A tyrosine on a helix near the C-terminus marks this site, which also takes in a strand, some nearby loops and parts of other helices. The target is a GIY-YIG domain-containing protein from Gammaproteobacteria, and the binder is an antibody Fv. Every structure and binding outcome here is computed rather than measured.

Target: MNADKPWFIYLLRCADNSLYAGVTTDISRRLLEHNTCNVKGAKYTRVRRPVTLAYAEPANTRQQACQREYQIRKLSKTKKEQLVNSYIKTQL

Starting design: VH: QVQLVQSGAEVKKPGSSVKVSCKASGYDFTGQLMSWVRQAPGQGLEYLGYIFPRTSYINYNEKFKGRVTITADKSTSTAYMELSSLRSEDTAVYYCARVIYFVDLPLYIDVWGQGTMVTVSS VL: DVVMTQSPLSLPVTLGQPASISCRSSQSLLNSFGVNALNWFQQRPGQSPRRLIYKASNRASGVPDRFSGSGSGTDFTLKISRVEAEDVGVYYCMQGTPLRITFGQGTKLEIK

The two are predicted to dock like this:
Amino acid sequence: MNADKPWFIYLLRCADNSLYAGVTTDISRRLLEHNTCNVKGAKYTRVRRPVTLAYAEPANTRQQACQREYQIRKLSKTKKEQLVNSYIKTQL
Amino acid sequence: QVQLVQSGAEVKKPGSSVKVSCKASGYDFTGQLMSWVRQAPGQGLEYLGYIFPRTSYINYNEKFKGRVTITADKSTSTAYMELSSLRSEDTAVYYCARVIYFVDLPLYIDVWGQGTMVTVSS
Amino acid sequence: DVVMTQSPLSLPVTLGQPASISCRSSQSLLNSFGVNALNWFQQRPGQSPRRLIYKASNRASGVPDRFSGSGSGTDFTLKISRVEAEDVGVYYCMQGTPLRITFGQGTKLEIK
């Protein structure tokens, strides 16, 4: 067991300005799949390319990440944008 | 203004524990990582670990795993670092520091606390 | 772990002259987004460290333009084009991969 390998919950900014939530252990690989892979990507993002990473947070287990993803999916657009803004504003 | 204000200096005996606090203000405490870094007298910086307060995700430096405990209290916007089984080589200034995620995933420290001197002597 | 190695560890410099500090990592810091996870910090005597450079070459807000960062992969450099008295202190590089933080040993810059 590798306790240092986190799951990430992420939001992608889609071309139509919508936000897509997902989980992965490898954000860079998953982002590439969303933008380029018609088999491993998601139907939602495939028709809304290009997508960019707008938010990410770590979680300890897949189960925790999936639970958090569900919570994020239920947030209003305003609350999701607040998550994105907290992440983006700290970039400089 | 983003500020990180740490608890005061501590003098401890070998074998005891110390718990240092770091109160954050001026930003959403739950939305960023908080790290702990130490510096022994005349020495360099040494990473201990960080916490993401929103989910309590923690990364520890393996050197300290089992001795260091990092926690956060969201209601007071305060992070804590506890180091157990203290030895003289744990004498150092302990810093909290805010860690920023970038959208392309490198970590960046942008704000440091003032430091807390912990002296371990018999 | 990623090992960060700085050179020199001690750097006496004449006021107004340039200074250059090297930082090497044991692994490439270039991620799949094409970004180098390398940061530089300045610690003046008696103070906490402060931010200088992130993503290898970007100056943090409030950092004078005489400071510049360069490099990619495993080899990185911090340069000061003209050293001023306020630049005295210890300079640290840091790798900031998402799972780990590792610091270099530090470079003590002094005015000779």
């Amino acid at each position: 067991m590798n306790a240092d390998k986190p799951w990430f919950i992420y939001l992608l900014r889609c071309a139509d300005n919508s936000l897509y939530a997902g989980v992965t252990t490898d954000i860079s690989r998953r982002l590439l799949e969303h933008n380029t892979c018609n088999v491993k990507g998601a139907k939602y993002t495939r028709v809304r390319r290009p997508v960019t990473l707008a938010y990410a947070e770590p979680a300890n287990t897949r189960q925790q990440a999936c639970q958090r993803e569900y919570q994020i999916r239920k947030l209003s657009k305003t609350k999701k944008e607040q998550l994105v803004n907290s992440y983006i504003k700290t970039q400089l | 203004q983003v500020q990180l204000v740490q608890s005061g200096a501590e003098v401890k005996k070998p074998g005891s524990s110390v718990k240092v606090s770091c109160k954050a203000s001026g930003y959403d405490f739950t939305g960023q990582l908080m790290s702990w870094v130490r510096q022994a007298p005349g020495q360099g910086l040494e990473y201990l670990g960080y916490i993401f307060p929103r989910t309590s995700y923690i990364n520890y430096n393996e050197k300290f795993k089992g001795r260091v405990t990092i926690t956060a209290d969201k209601s007071t916007s305060t992070a804590y670092m506890e180091l157990s089984s203290l030895r003289s080589e744990d004498t150092a200034v302990y810093y909290c520091a805010r860690v920023i995620y970038f959208v392309d995933l490198p970590l960046y420290i942008d704000v440091w606390g003032q430091g807390t001197m912990v002296t371990v002597s018999s | 772990d990623v090992v960060m190695t700085q050179s020199p560890l001690s750097l006496p410099v004449t006021l107004g002259q340039p200074a250059s500090i090297s930082c090497r990592s044991s692994q490439s810091l270039l991620n799949s987004f094409g970004v180098n996870a390398l940061n530089w910090f300045q610690q003046r005597p008696g103070q906490s460290p402060r931010r200088l450079i992130y993503k290898a070459s970007n100056r943090a807000s409030g950092v004078p333009d005489r400071f510049s960062g360069s490099g990619s992969g495993t080899d990185f450099t911090l340069k000061i084009s003209r050293v001023e008295a306020e630049d005295v202190g210890v300079y640290y590089c840091m790798q900031g991969t998402p799972l780990r933080i590792t610091f270099g040993q530090g470079t003590k810059l002094e005015i000779k």

Binder residues are marked HC (heavy chain) or LC (light chain), and unmarked residues, such as that tyrosine, Tyr87, belong to the target. Numbering runs sequentially along each chain.

Mutant 1 changes HC Leu33 to Ser and HC Leu105 to Met. The first has no stable target contact, while the second, in CDR-H3, rests on Ile27 and Leu53. Predicted effect: neutral for binding, so the starting design stays. The methionine reaches Phe8, Ile27 and Ala56, apparently trading one hydrophobic fit for another.

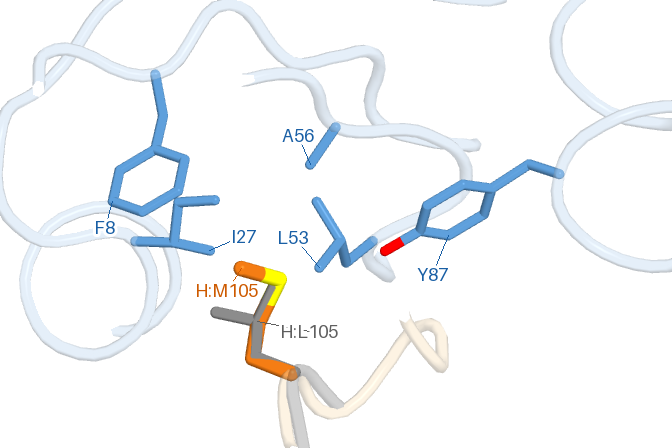
HC Leu105 to Met near Phe8, Ile27 and Leu53, with the old side chain gray, the new one orange and target residues blue. Each close-up shows one of several predicted models, with close polar atoms joined by dashes; the discussion ignores those that don't recur across predictions.

Mutant 2 changes HC Tyr108 to Phe, at a position with no regular contact, and LC Leu99 to Glu, where leucine lies against Pro6. The pair is flagged as probably indistinguishable from the start in predicted binding and is not kept. The binder shifts, with HC Phe108 grazing Leu92 and LC Glu99 grazing Lys5 and Pro6. New packing on Glu57, Ile88 and Leu92 may offset losses at Thr90 and Gln91.

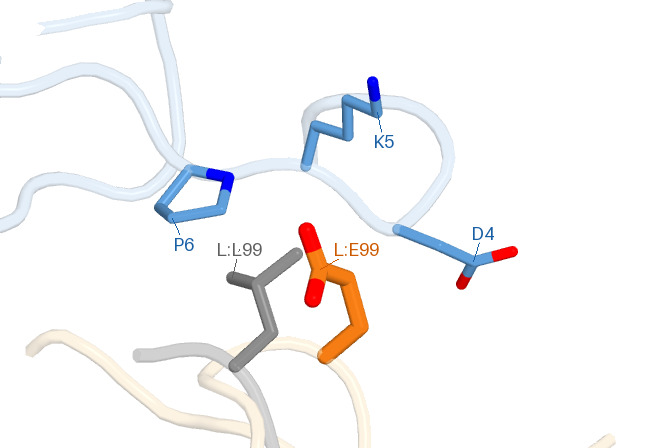
LC Leu99 to Glu beside Asp4, Lys5 and Pro6.

Mutant 3 changes HC Phe52 to Asp and LC Leu99 to Val, replacing a CDR-H2 ring on Glu57 and Pro58 and the leucine on Pro6. This variant shows greatly reduced predicted binding. Its placement is too uncertain to read contacts, but a carboxylate near Glu57 would plausibly be repelled.

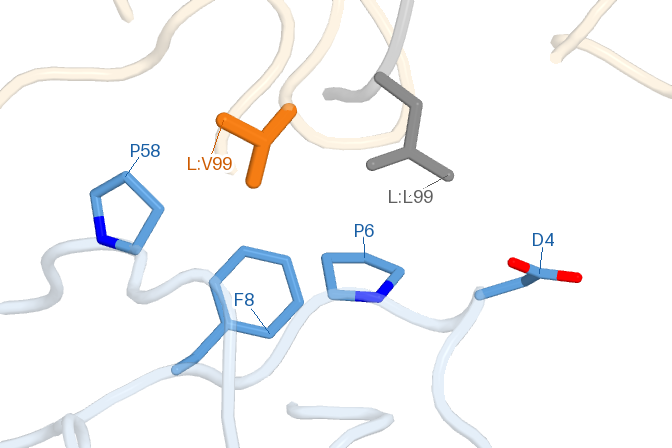
LC Leu99 to Val near Pro6, Phe8 and Pro58.

Mutant 4 pairs HC Phe52 to Pro with HC Tyr101 to Val, removing the same ring and one that covers Ala56, Pro58 and Tyr87. Taken together, they appear to disfavor binding in the model. No reliable arrangement emerges, perhaps because too much aromatic surface has left the strand.

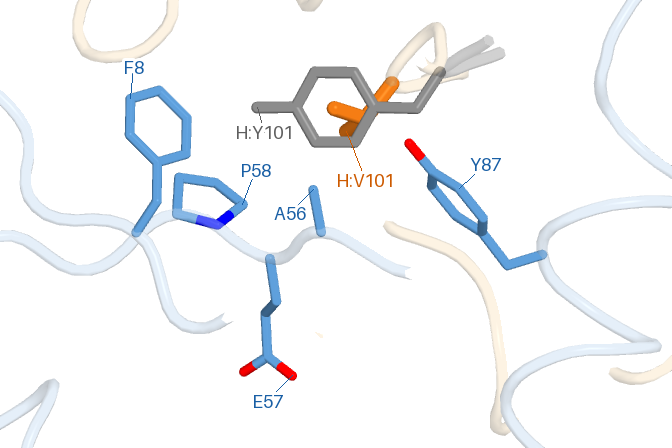
HC Tyr101 to Val near Ala56, Pro58 and Tyr87.

Mutant 5 combines HC Phe52 to Tyr, HC Leu105 to Met and LC Leu99 to Glu, whose original partners include Glu57, Ile27 and Pro6, respectively. Predicted effect: strongly unfavorable for binding. The complex cannot be modelled with confidence, so contacts offer no explanation.

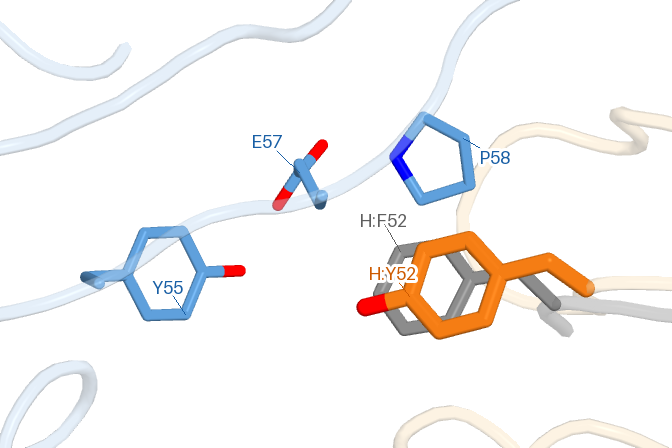
HC Phe52 to Tyr beside Tyr55, Glu57 and Pro58.

Mutant 6 changes HC Tyr101 to Leu and HC Val103 to Leu. Both old residues lean on Tyr87, and the tyrosine also on Ala56 and Pro58. The prediction flags this pair as probably much tighter than the start, making it the best design so far. HC Leu101 touches Ala56 and forms backbone hydrogen bonds to Tyr87 and Gln91. HC Leu103 nestles among Leu53, Ala54, Tyr87 and Gln91, with its backbone bonded to Gln91. Shedding the ring while lengthening the valine likely lets CDR-H3 settle between strand and helix, though neither substitution can be credited alone.

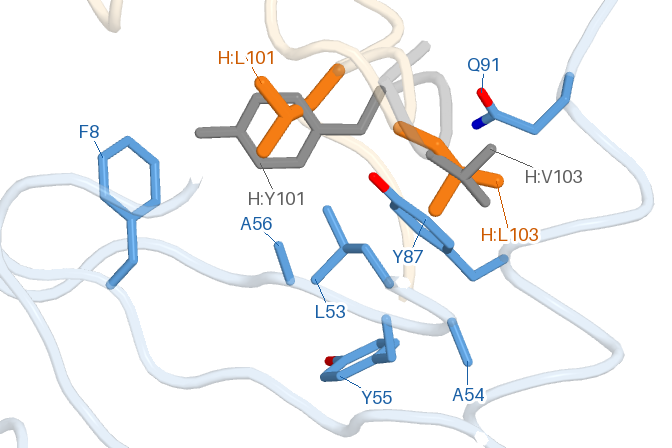
HC Val103 to Leu and HC Tyr101 to Leu among Leu53, Ala54, Ala56, Tyr87 and Gln91.

Mutant 7, built on that design, changes HC Phe52 to Leu, HC Arg54 to Lys and LC Phe33 to Leu. HC Phe52 lies on Glu57, the arginine bonds to Tyr55 and touches Leu83, and LC Phe33 covers Ile27 and Ser28. The variant shows sharply reduced predicted binding. HC Leu52 meets only Pro58, LC Leu33 only Ser28, and packing on Leu92 falls away elsewhere. The lysine loses the Tyr55 bond yet stays near Arg68, probably keeping the repulsion without the compensation.

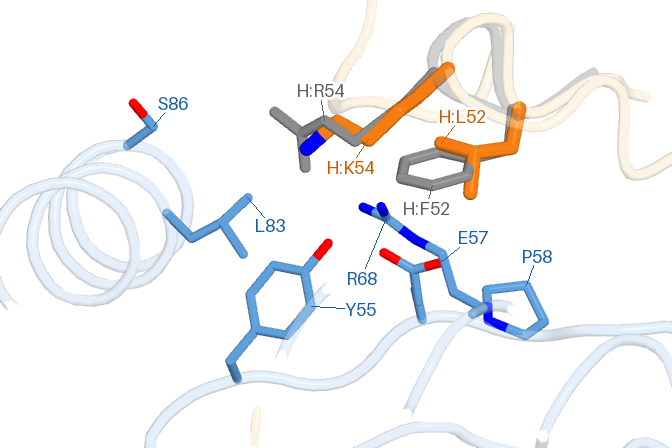
HC Arg54 to Lys and HC Phe52 to Leu near Tyr55, Glu57, Pro58 and Arg68.

Mutant 8 changes HC Phe52 to Tyr, at Glu57, and HC Leu105 to Met, at Ile27. As a pair, they appear to disfavor modelled binding. The tyrosine adds a hydrogen bond to Tyr55 and contact with Pro58, and the methionine adds Phe8, while HC Tyr108 leaves Leu92. These changes, mostly gains, do not explain the decline.

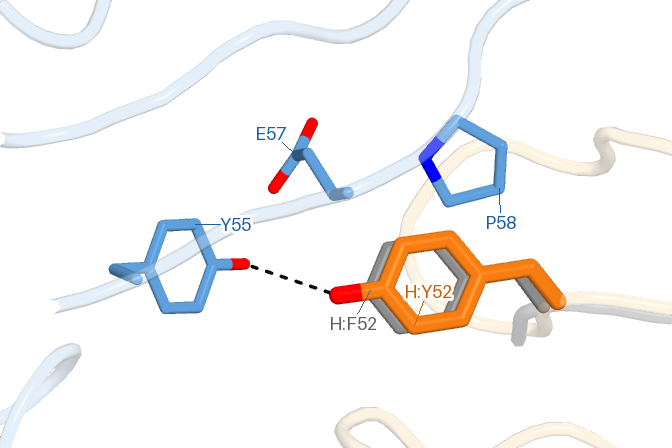
HC Phe52 to Tyr with Tyr55, Glu57 and Pro58.

Mutant 9 changes HC Asp28 to Gly and LC Tyr54 to Asp. The aspartate just brushes Ser86, and the framework tyrosine rests on Leu92. Predicted effect: strongly unfavorable for binding. HC Gly28 skims Thr90 and LC Asp54 finds no lasting partner. HC Phe102 and HC Tyr108 also release Leu92, and LC Phe33 releases Ile27. Putting a charge in place of the ring may break up an aromatic cluster around Leu92.

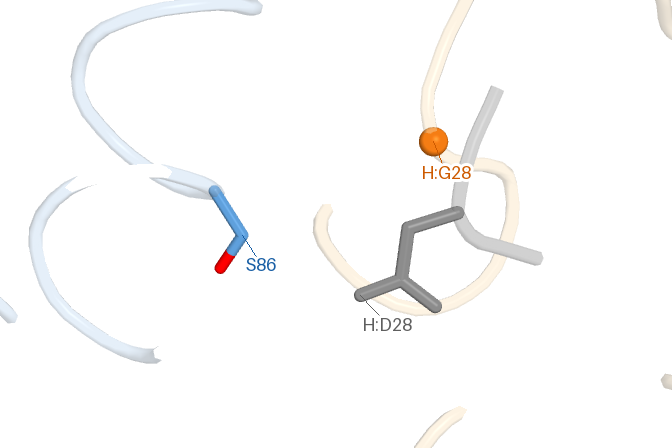
HC Asp28 to Gly near Ser86.

Mutant 10 changes HC Ile58 to Ser, HC Ile100 to Leu and LC Phe33 to Ser. In that order, the old residues graze Asn60, press on Thr90, and cover Ile27 and Ser28. The model flags it as probably far looser than the best design so far. Both serines make only glancing contact, HC Leu100 leaves Thr90, and HC Leu103 loses Ala54 and its bond to Gln91. Lost packing on both chains seems to outweigh a new bond from LC Ser32 to the Arg29 backbone.

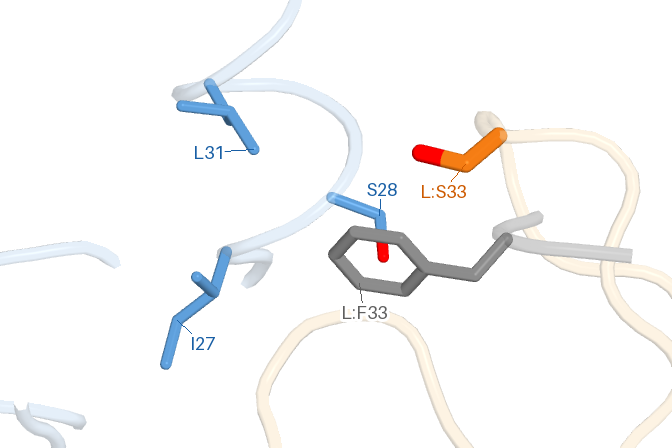
LC Phe33 to Ser beside Ile27, Ser28 and Leu31.

Mutant 11 changes HC Gln32 to Ile and HC Leu105 to Met. The glutamine touches and hydrogen-bonds to Thr90, and the leucine touches Ile27. This variant shows improved predicted binding and is carried forward. HC Ile32 stays against Thr90 without the bond, and the flexible methionine spans Phe8 and Ile27. Added nonpolar contact may help, but the methionine also appears in neutral and weaker mutants, so the gain may rest on the isoleucine or the combination.

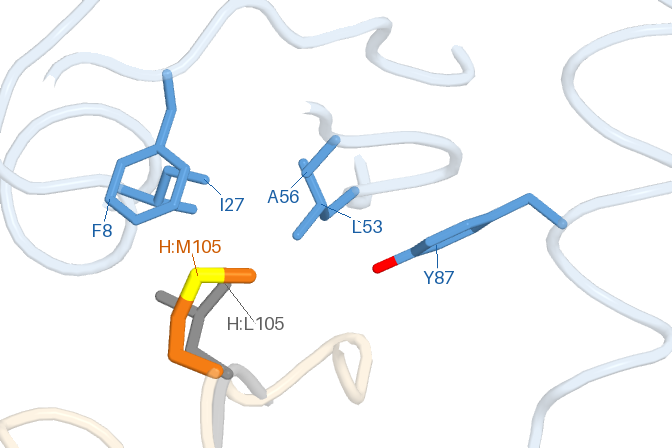
HC Leu105 to Met among Phe8, Ile27, Leu53 and Ala56.

Mutant 12 changes HC Ile100 to Thr, LC Ser32 to Ile and LC Phe33 to Trp. The isoleucine sits on Thr90, the serine skims Asp26 and Ser28, and the phenylalanine covers Ile27 and Ser28. Taken as a set, they appear to disfavor modelled binding heavily. HC Thr100 keeps Thr90, LC Ile32 meets Ser28, and LC Trp33 trades Ile27 for Leu31. The binder shifts, possibly pushed by the extra LC bulk, and loses contacts with Arg68, Leu83 and Leu92 despite gains at Glu57 and Pro58.

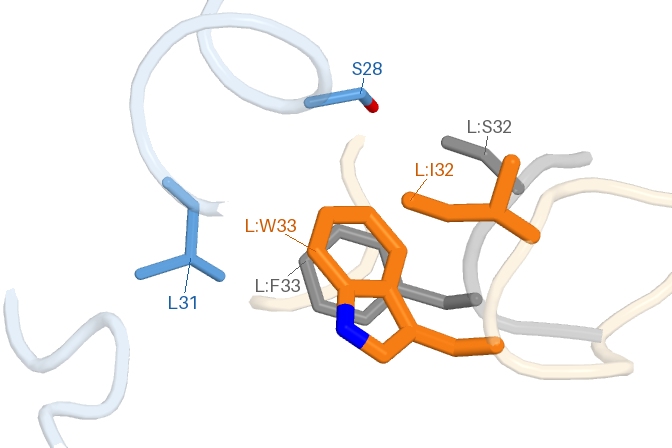
LC Phe33 to Trp and LC Ser32 to Ile near Ser28 and Leu31, with the old binder laid onto the new pose.

Mutant 13 changes HC Phe52 to Tyr, HC Pro106 to Thr and LC Leu99 to Glu. The phenylalanine lies on Glu57, the proline has no consistent contact, and the leucine touches Pro6, Phe8 and Pro58. Predicted effect: favorable for binding, and all three are kept. HC Tyr52 hydrogen-bonds to Tyr55 and Glu57, HC Arg54 gains a salt bridge with Glu57, and HC Thr55 bonds to the Pro58 backbone. LC Glu99 retains only Pro6, and HC Thr106 stays off the target. The polar network is a plausible cause, but mutants 5 and 8 suggest that the tyrosine's value depends on its surroundings.

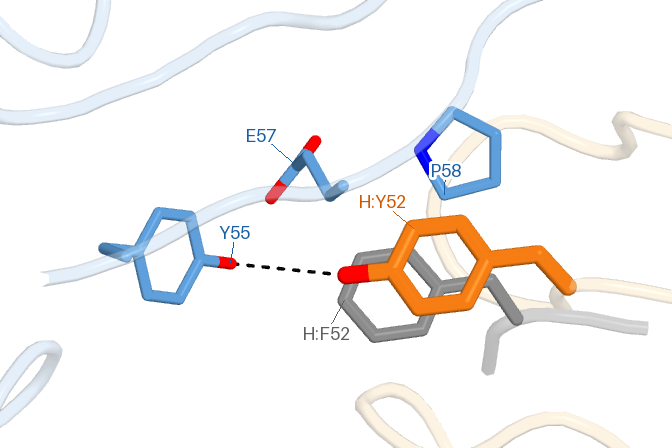
HC Phe52 to Tyr alongside Tyr55, Glu57 and Pro58.

Mutant 14 changes HC Arg54 to Val, HC Ile100 to His and LC Glu99 to Tyr. The arginine engages Tyr55, Glu57 and Arg68, the isoleucine Thr90, and the glutamate Pro6. It is flagged in prediction as probably looser than the best design so far. The histidine holds Thr90 and the tyrosine adds Lys5, but the valine keeps only Arg68. Relief from like charge probably fails to repay the lost hydrogen bond and salt bridge.

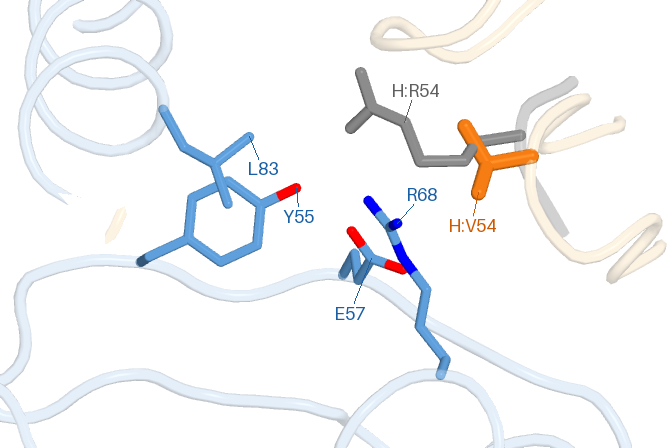
HC Arg54 to Val near Tyr55, Glu57 and Arg68.

Mutant 15 reverts HC Tyr52 to Phe and HC Leu101 to Tyr. The former bonds to Tyr55 and Glu57, and the latter, through its backbone, to Tyr87 and Gln91. The variant shows much reduced predicted binding. HC Phe52 keeps its packing but has no hydroxyl to bond with, while HC Tyr101 lies on Phe8, Ala56 and Tyr87 and loses the Gln91 bond. Extra ring contact seems a poor exchange for these hydrogen bonds.

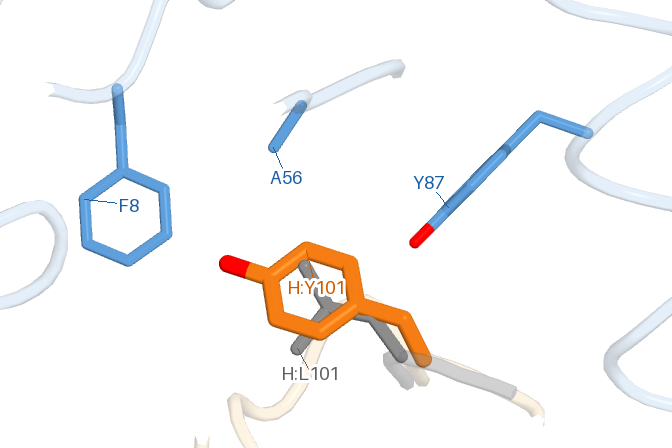
HC Leu101 to Tyr near Phe8, Ala56 and Tyr87.

Mutant 16 changes HC Thr55 to Val and HC Leu101 to Val. The threonine bonds to the Pro58 backbone and touches Ala59, and the leucine's backbone holds Tyr87 and Gln91. Together they appear to disfavor modelled binding strongly. HC Val55, lacking a hydroxyl, only brushes the target, HC Val101 loses Tyr87, and the polar links from HC Tyr52 and HC Arg54 to Glu57 disappear. Both loops probably lose their seating.

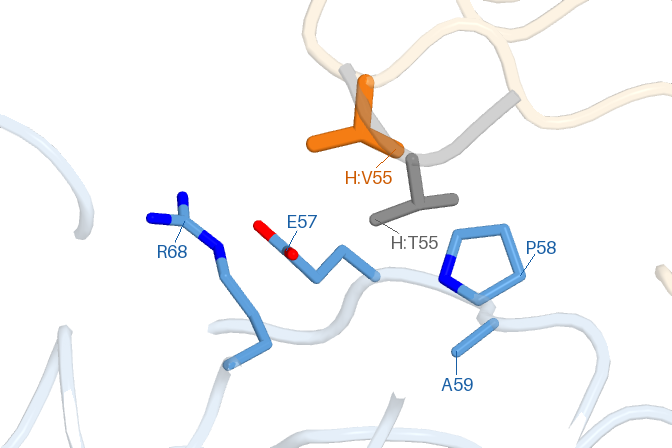
HC Thr55 to Val beside Glu57, Pro58, Ala59 and Arg68.

Mutant 17 changes HC Arg54 to Trp and HC Leu103 to Phe. The arginine bonds to Tyr55 and Glu57, and the leucine sits between the strand and Tyr87 and Gln91. Predicted effect: unfavorable for binding. The phenylalanine preserves most contacts, swapping Tyr55 for Ile88, whereas the tryptophan touches only Arg68. Losing the arginine's polar bonds is the likelier cause.

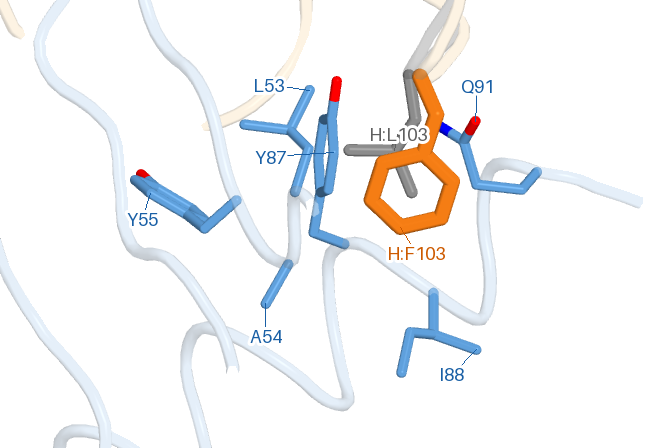
HC Leu103 to Phe among Leu53, Ala54, Tyr87, Ile88 and Gln91.

Mutant 13 is the best overall, with a confidently modelled interface and far better predicted binding than the start. It carries HC Gln32 to Ile, HC Phe52 to Tyr, HC Tyr101 to Leu, HC Val103 to Leu, HC Leu105 to Met, HC Pro106 to Thr and LC Leu99 to Glu.

Final design: VH: QVQLVQSGAEVKKPGSSVKVSCKASGYDFTGILMSWVRQAPGQGLEYLGYIYPRTSYINYNEKFKGRVTITADKSTSTAYMELSSLRSEDTAVYYCARVILFLDMTLYIDVWGQGTMVTVSS VL: DVVMTQSPLSLPVTLGQPASISCRSSQSLLNSFGVNALNWFQQRPGQSPRRLIYKASNRASGVPDRFSGSGSGTDFTLKISRVEAEDVGVYYCMQGTPERITFGQGTKLEIK

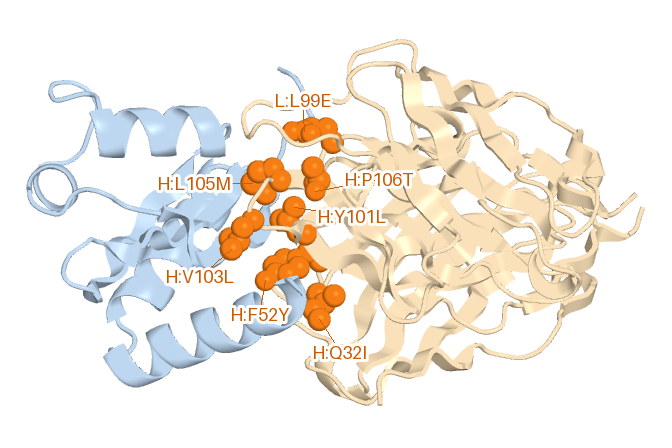
The whole final complex, with the target pale blue, the binder pale orange and side chains that differ from the start as orange spheres.

The predictions favor aliphatic side chains where CDR-H3 meets the strand and helix: leucines at HC 101 and HC 103, whose backbones can reach Tyr87 and Gln91, with isoleucine at HC 100 on Thr90 and methionine or leucine at HC 105 on Ile27. Along the strand from Tyr55 to Pro58, they favor the hydrogen-bonding set of HC Tyr52, HC Arg54 and HC Thr55, although the tyrosine succeeds only alongside HC Thr106 and LC Glu99. At the edges, they favor retaining LC Phe33 against Ile27 and Ser28, and LC Tyr54.

Because the substitutions come in groups, each preference is an inference. On that basis, the predictions argue against removing the ring at HC 52, giving up the polar groups at HC 54 or HC 55, placing tyrosine or valine at HC 101, resizing LC Phe33 in either direction, or putting an acid at LC 54.